Student: The target is a GIY-YIG domain-containing protein from Hyphomicrobiales.

Target sequence: MNARFAATVARAPEIFRQLEASGPIDLKSIGRRKAPGLYAFFENGVCVHVGRTRDIAQRIRSHRAGSHLKATFAFKRARGVLGRVATYTKLGSRAHLMSSDEVFAAEFRRQVALVAAMTVKFVEVEDPLEQHFAEAYCALEWGLDLSEFSTH

Starting minibinder: HFEFSEEEEEEPFQALAQQLQSPSFRQIMEQVVKYLRKKIEEEEEEMEEEDDDDDEEEKKIFKELKQKAKEFEKFLDELDQ

This is the structural model for those sequences.
Amino acid sequence: MNARFAATVARAPEIFRQLEASGPIDLKSIGRRKAPGLYAFFENGVCVHVGRTRDIAQRIRSHRAGSHLKATFAFKRARGVLGRVATYTKLGSRAHLMSSDEVFAAEFRRQVALVAAMTVKFVEVEDPLEQHFAEAYCALEWGLDLSEFSTH
Amino acid sequence: HFEFSEEEEEEPFQALAQQLQSPSFRQIMEQVVKYLRKKIEEEEEEMEEEDDDDDEEEKKIFKELKQKAKEFEKFLDELDQ
Repeated sequence: MNARFAATVARAPEIFRQLEASGPIDLKSIGRRKAPGLYAFFENGVCVHVGRTRDIAQRIRSHRAGSHLKATFAFKRARGVLGRVATYTKLGSRAHLMSSDEVFAAEFRRQVALVAAMTVKFVEVEDPLEQHFAEAYCALEWGLDLSEFSTH
Repeated sequence: HFEFSEEEEEEPFQALAQQLQSPSFRQIMEQVVKYLRKKIEEEEEEMEEEDDDDDEEEKKIFKELKQKAKEFEKFLDELDQ
């Protein structure tokens, strides 16, 4: 393990403290802020999601969009609520669920609204390796289930 | 003098080794390494099945993560005495 990487790993607790201590993003003033880093969603004061991005403004807009291709956290929450299993099969695909399952489509729209109301915190992290390590570190610090942390 | 300062190369390792003396930090980092290895394995399987070639930079990042996660796991094992 080289020295740069050791420093990358060692920085994860500081990144977590910065993210936790950050004030909520003012979503009305975020505009076109193109900054890489980690973000966290809080529902009723409890962290429910940690993610990484290369463009915070775009990523937040994506999570708040009505598109199942962009609002991936809301989609994952809708699957969890309705017991739909994430699969790569045609029947379990995101497109199929949205087009053929009216109950799922309604729940997805409800989840988009819930995610849009969440508090968002952000910390800038330039290095992609730091982002990945700190993302996992933050998720564990907040007690998130890492199996639900997958990109599906 | 072309010889590298051993102190410069060792300072980040010594700082990390000191942090890992904390049982709570050590436990979290062991879980981080397990998660990253699992995530990389899942992404490798997904790429093979879907023939995903859309993001070559992301593929590079995952390959680097795979290598670094293995190196870090070995580092943790060397400290586990």

Tutor: Every structure and binding outcome here is a computer prediction, not a measurement.

Student: What does K68R+F72L do? Binder K68 touches target F5, and F72 sits against target M1, F5, V9 and F133.

Tutor: It is predicted to be beneficial and becomes the reference. Both new residues, in binder helix 3, keep the same partners, so the contacts don't explain the gain or assign it to either change.

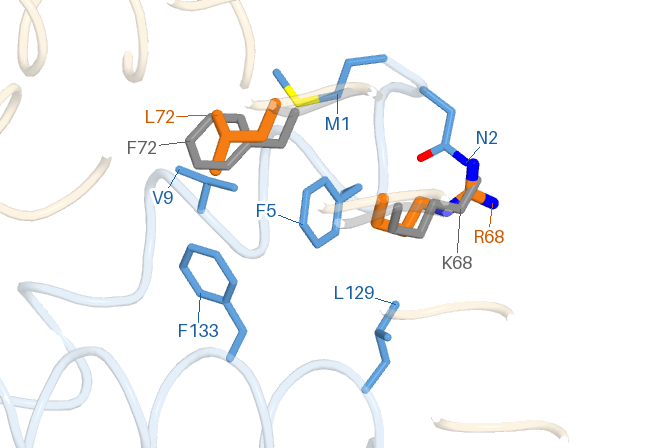
F72L and K68R near target M1, F5, V9 and F133, with old side chains gray, new ones orange and target residues blue. The close-ups each come from a single predicted structure, whose polar contacts are dashed; the text goes by what most predictions agree on, which may be fewer bonds.

Student: And V32L+E71R? V32, in helix 2, meets target F133, A136, Y137 and L140, while E71 touches target M1.

Tutor: Predicted affinity falls sharply, and no reliable bound arrangement emerges. Leucine may be too large for the site valine fills, though the charge reversal could also contribute.

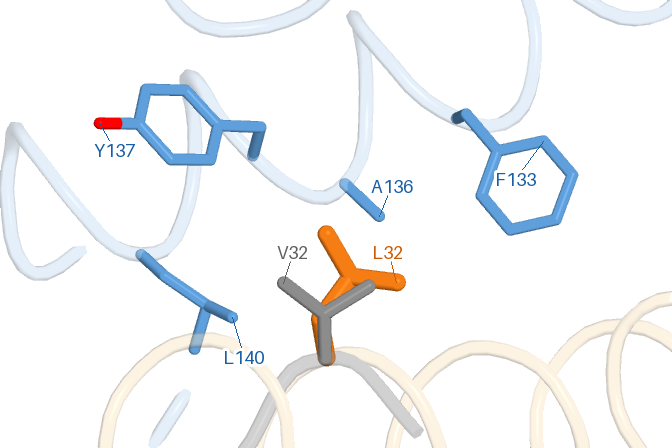
V32L among target F133, A136, Y137 and L140.

Student: What about L72F+E78K? L72 contacts target M1, F5, V9 and F133, and E78 has no lasting partner.

Tutor: The pair is predicted to be neutral, so the reference stays. F72 keeps those contacts except F133, and K78 makes none. Either hydrophobic residue seems acceptable at 72, hinting that R68 mattered in the earlier gain.

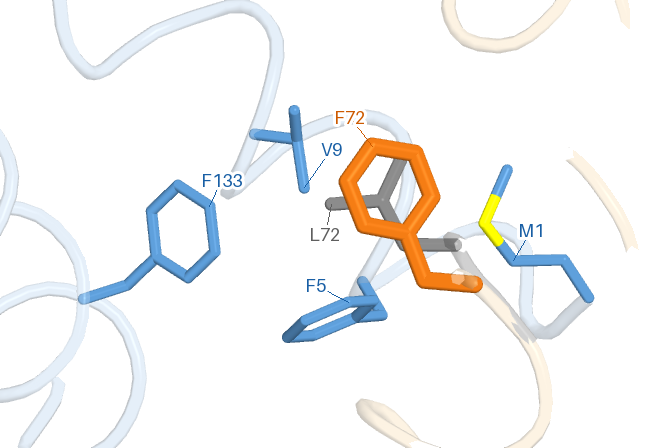
L72F beside target M1, F5, V9 and F133.

Student: How does P12F+R68T fare? P12, in helix 1, rests on target A6 and A7, and R68 on target F5.

Tutor: It ranks worse. F12 keeps both alanines and T68 adds target F133, but binder Q19 loses its hydrogen bond to the backbone of target A10. Helix 1 may sit less well, or the arginine may be missed.

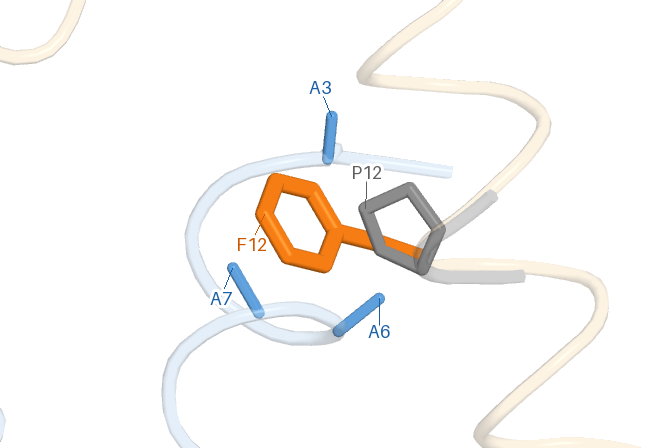
P12F near target A3, A6 and A7.

Student: E71D+L72N alters neighbors that both touch target M1, with L72 also reaching target F5, V9 and F133. What happens?

Tutor: It ranks far worse, with no dependable placement on the target. The likely cost is putting polar asparagine against a hydrophobic patch.

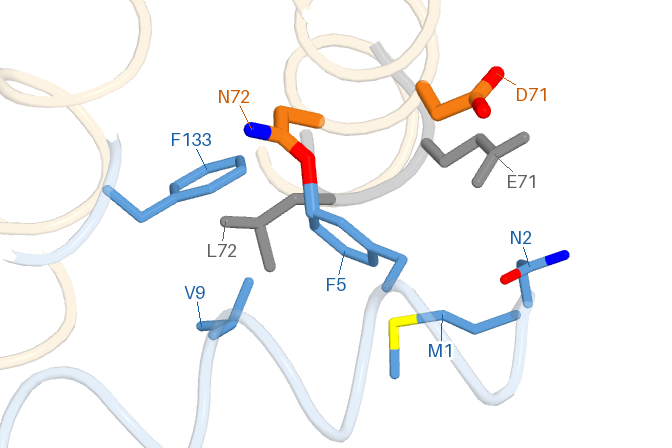
L72N and E71D near target M1, F5, V9 and F133.

Student: And E43D+I61F? E43 has no stable contact, and I61, in helix 3, touches target P128.

Tutor: Predicted affinity falls. D43 stays unengaged, while F61 spreads over target P128, L129 and H132. Binder E64 and L65 both lose L129, so the ring may displace its neighbors.

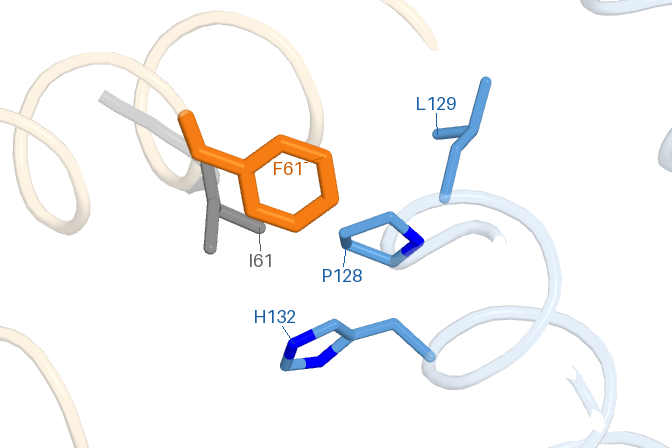
I61F beside target P128, L129 and H132.

Student: What of Q19K+E58F? Q19 hydrogen-bonds to target A10, and E58 forms a salt bridge with target R52.

Tutor: This is predicted to be deleterious. K19 still touches A10 without the bond, F58 finds no steady partner, and binder L72 loses target V9. These losses may add up, but neither change is isolated.

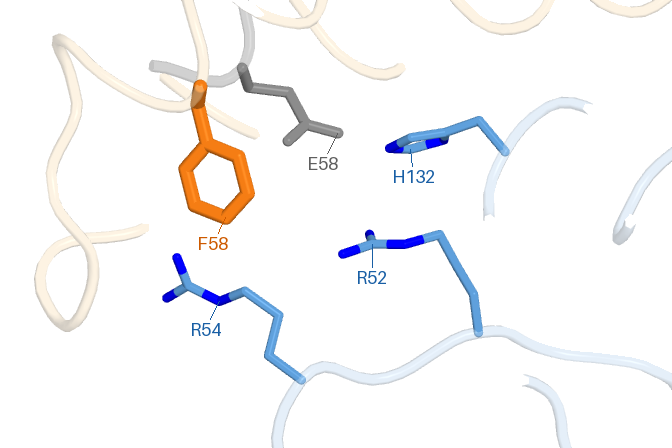
E58F near target R52, R54 and H132.

Student: And L16E+E42H? L16, in helix 1, lies against target A6 and V9, while E42 has no regular contact.

Tutor: The variant ranks worse, and the binder shifts. E16 only grazes target A7 and A10, and binder P12 and F13 lose contacts, although H42 reaches target Y88. A charge probably suits the nonpolar surface beneath position 16 poorly.

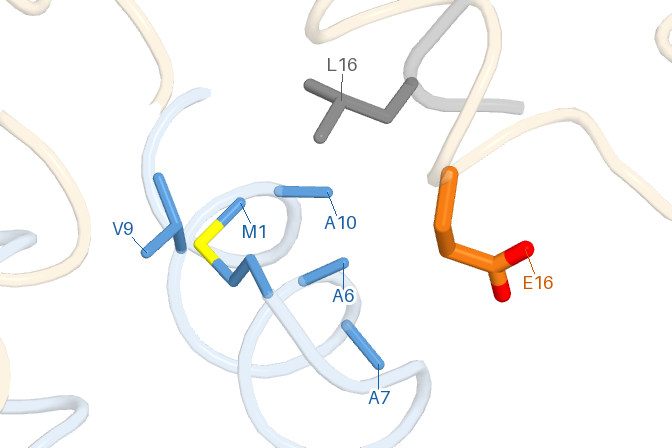
L16E near target A6, A7, V9 and A10.

Student: What does Q31R+Y35L do in helix 2? Q31 touches target L140, and Y35 meets target A136, L146 and F149.

Tutor: Predicted affinity rises, and this becomes the reference. R31 keeps L140, and L35 adds it to tyrosine's partners. Binder I28 also reaches L140, K38 meets L146, and K39 hydrogen-bonds to target H132. The smaller leucine may let the helix settle closer, though R31 could share the credit.

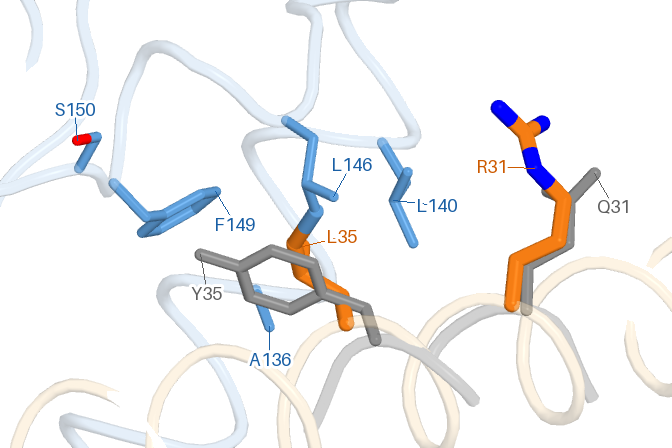
Y35L and Q31R beside target A136, L140, L146 and F149.

Student: How about L36N+E71L? L36 touches target F133 and A136, and E71 touches target M1.

Tutor: It is predicted to be strongly deleterious, leaving the bound arrangement uncertain. Asparagine plausibly spoils the hydrophobic face of helix 2, but L71 cannot be cleared.

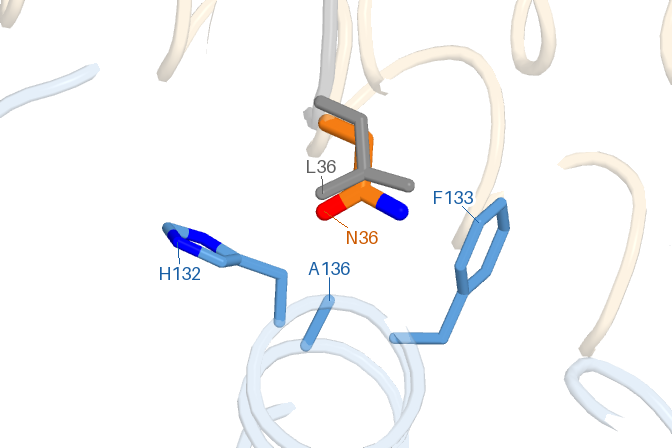
L36N near target H132, F133 and A136.

Student: And L16F+E64T? Here L16 contacts target M1, A6 and V9, while E64 touches target L129 and forms a salt bridge with target R4.

Tutor: It ranks far worse. F16 trades A6 for target A10, which binder Q19 loses, and T64 keeps L129 without the bridge. Crowding by the ring and the lost charge pair may both matter.

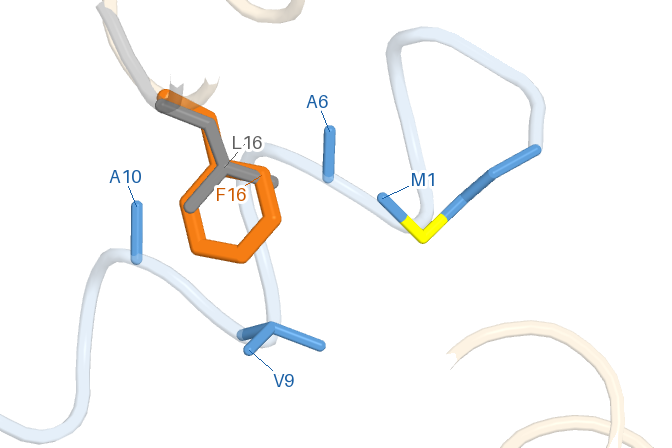
L16F among target M1, A6, V9 and A10.

Student: What follows from M29A+K39G? M29 contacts target V9, F133 and Y137. K39 bonds to target H132, pairs with target E135 and touches target F149.

Tutor: Predicted affinity falls steeply. Neither new residue holds a contact, probably because both are too short, and glycine may also destabilize helix 2.

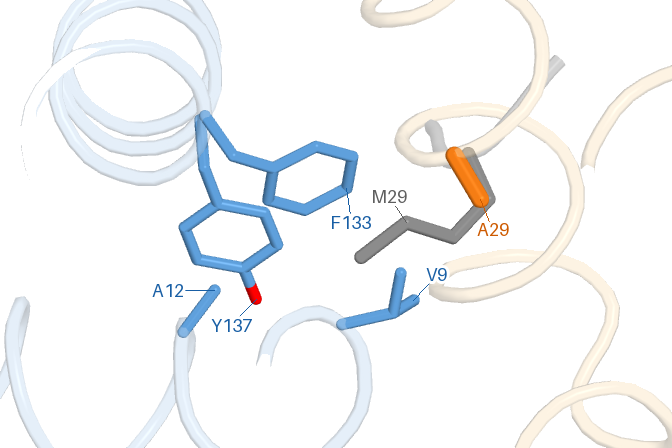
M29A near target V9, F133 and Y137.

Student: And M29V+K39R, starting from those same contacts?

Tutor: It ranks better and is carried forward as the reference. V29 keeps only target V9, R39 holds the E135 salt bridge and the F149 contact, and binder F25 regains target Y137. Valine apparently supplies enough hydrophobic bulk, and arginine may pair better with glutamate, but their effects aren't separated.

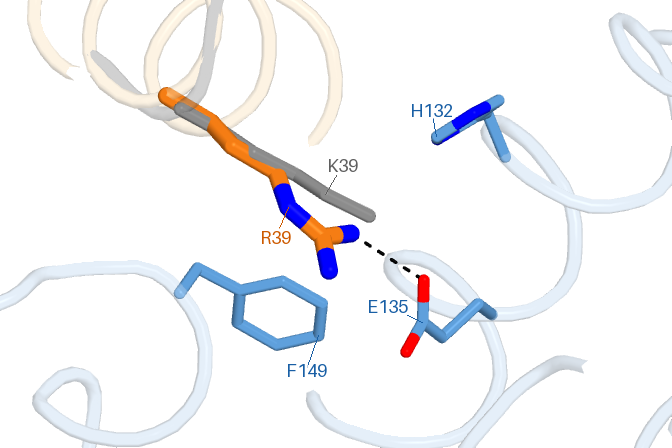
K39R beside target H132, E135 and F149.

Student: What about Q19M+E58K? Q19 bonds to the backbone of target A10, and E58 now only brushes target R52 and H132.

Tutor: Predicted affinity is about level, so the reference stands. M19 gives up the bond but touches target A10 and P13, and K58 is unengaged. The extra nonpolar contact may offset the lost bond.

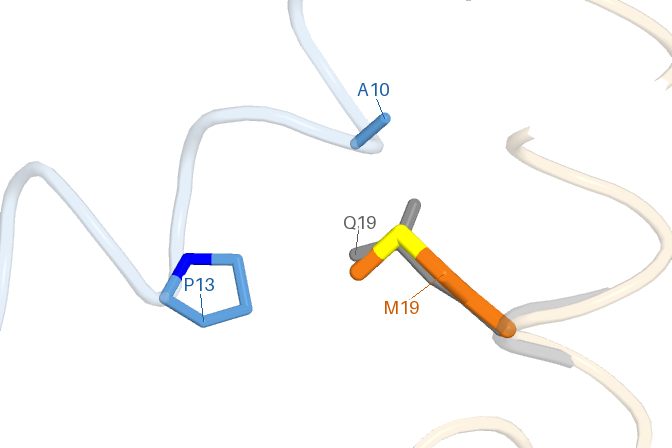
Q19M beside target A10 and P13.

Student: And Q19M+L72Y? Q19 has that same bond, and L72 meets target M1, F5, V9 and F133.

Tutor: This ranks far worse. M19 again reaches A10 and P13, while Y72 loses V9 and F133. Since variants with M19 or F72 are tolerated, tyrosine's hydroxyl is the likely misfit in this hydrophobic patch.

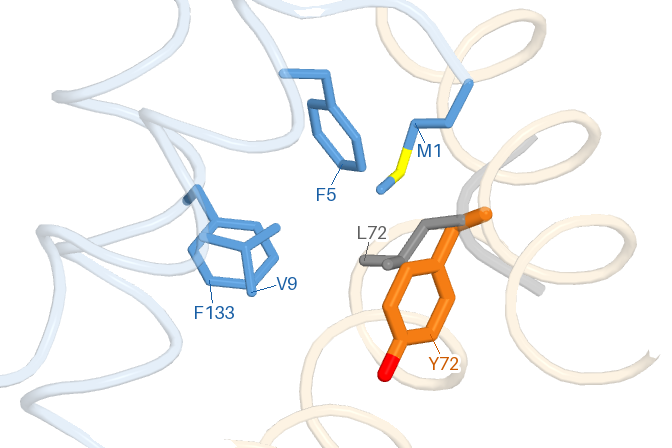
L72Y near target M1, F5, V9 and F133.

Student: How does L16F+R39Y do? L16 touches target A6, V9 and A10, and R39 engages target E135 and F149.

Tutor: It is predicted to be deleterious. F16 exchanges A10 for target M1, and Y39 merely skims target H132. Losing the salt bridge probably hurts, and both F16 variants rank worse, which casts suspicion on that ring too.

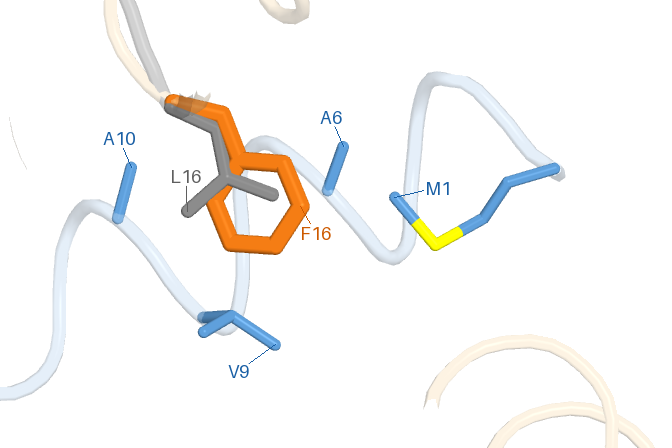
L16F beside target M1, A6, V9 and A10.

Student: And E58K+E71D? E58 grazes target R52 and H132, and E71 touches target M1.

Tutor: The pair is predicted to be neutral and isn't kept. K58 has no steady partner, and D71 retains M1. That tolerance points to L72N as the main problem in E71D+L72N.

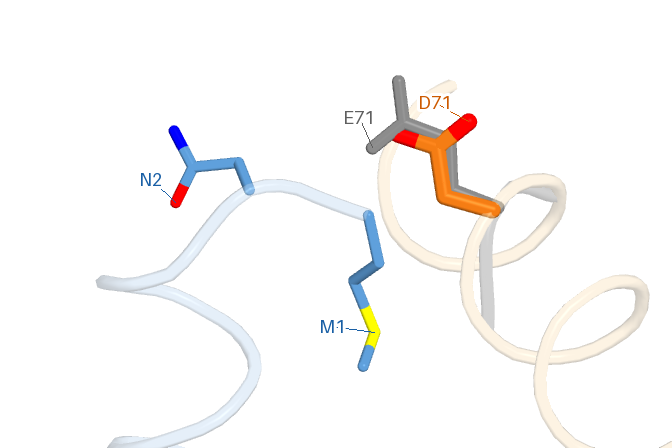
E71D near target M1 and N2.

Student: Which design is best overall?

Tutor: The one carrying M29V+Q31R+Y35L+K39R+K68R+F72L. It ranks far better than the start, and its interface is predicted with confidence.

Final sequence: HFEFSEEEEEEPFQALAQQLQSPSFRQIVERVVKLLRKRIEEEEEEMEEEDDDDDEEEKKIFKELKQRAKELEKFLDELDQ

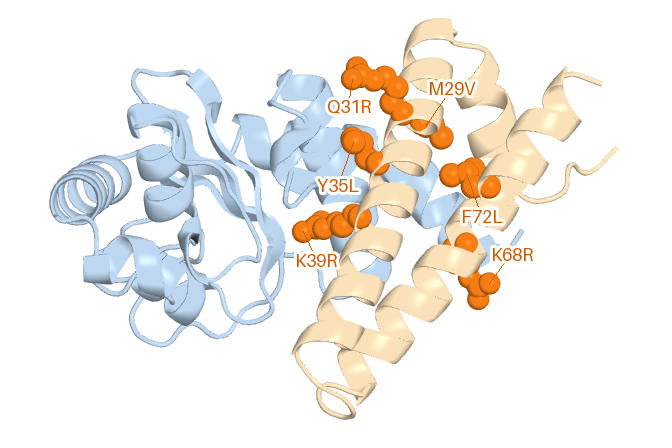
The final complex, with the target pale blue, the binder pale orange and side chains that differ from the start as orange spheres.

Student: What does this target want from a binder?

Tutor: The predictions favor a hydrophobic face built from three helices. Binder F13, L16 and L72 cover the target's N-terminal stretch from M1 to A10, with leucine favored at 16 and leucine or phenylalanine at 72. Binder F25 and V29 meet target V9, while V32, L35 and L36 lay aliphatic side chains across target F133 to L146. Binder I61, F62 and L65 cover target P128, L129 and H132.

At the edge, they favor a positive residue at binder 39 facing target E135, and arginines at 31, 39 and 68 all appear in better-ranked pairs. Binder 19 accepts glutamine or methionine, and 71 accepts either acid.

They argue against polar groups at binder 16, 36 and 72, extra bulk at 16, 32 and 61, and stripping the side chains from 29 and 39. Because the changes come in pairs, each single-position preference remains an inference.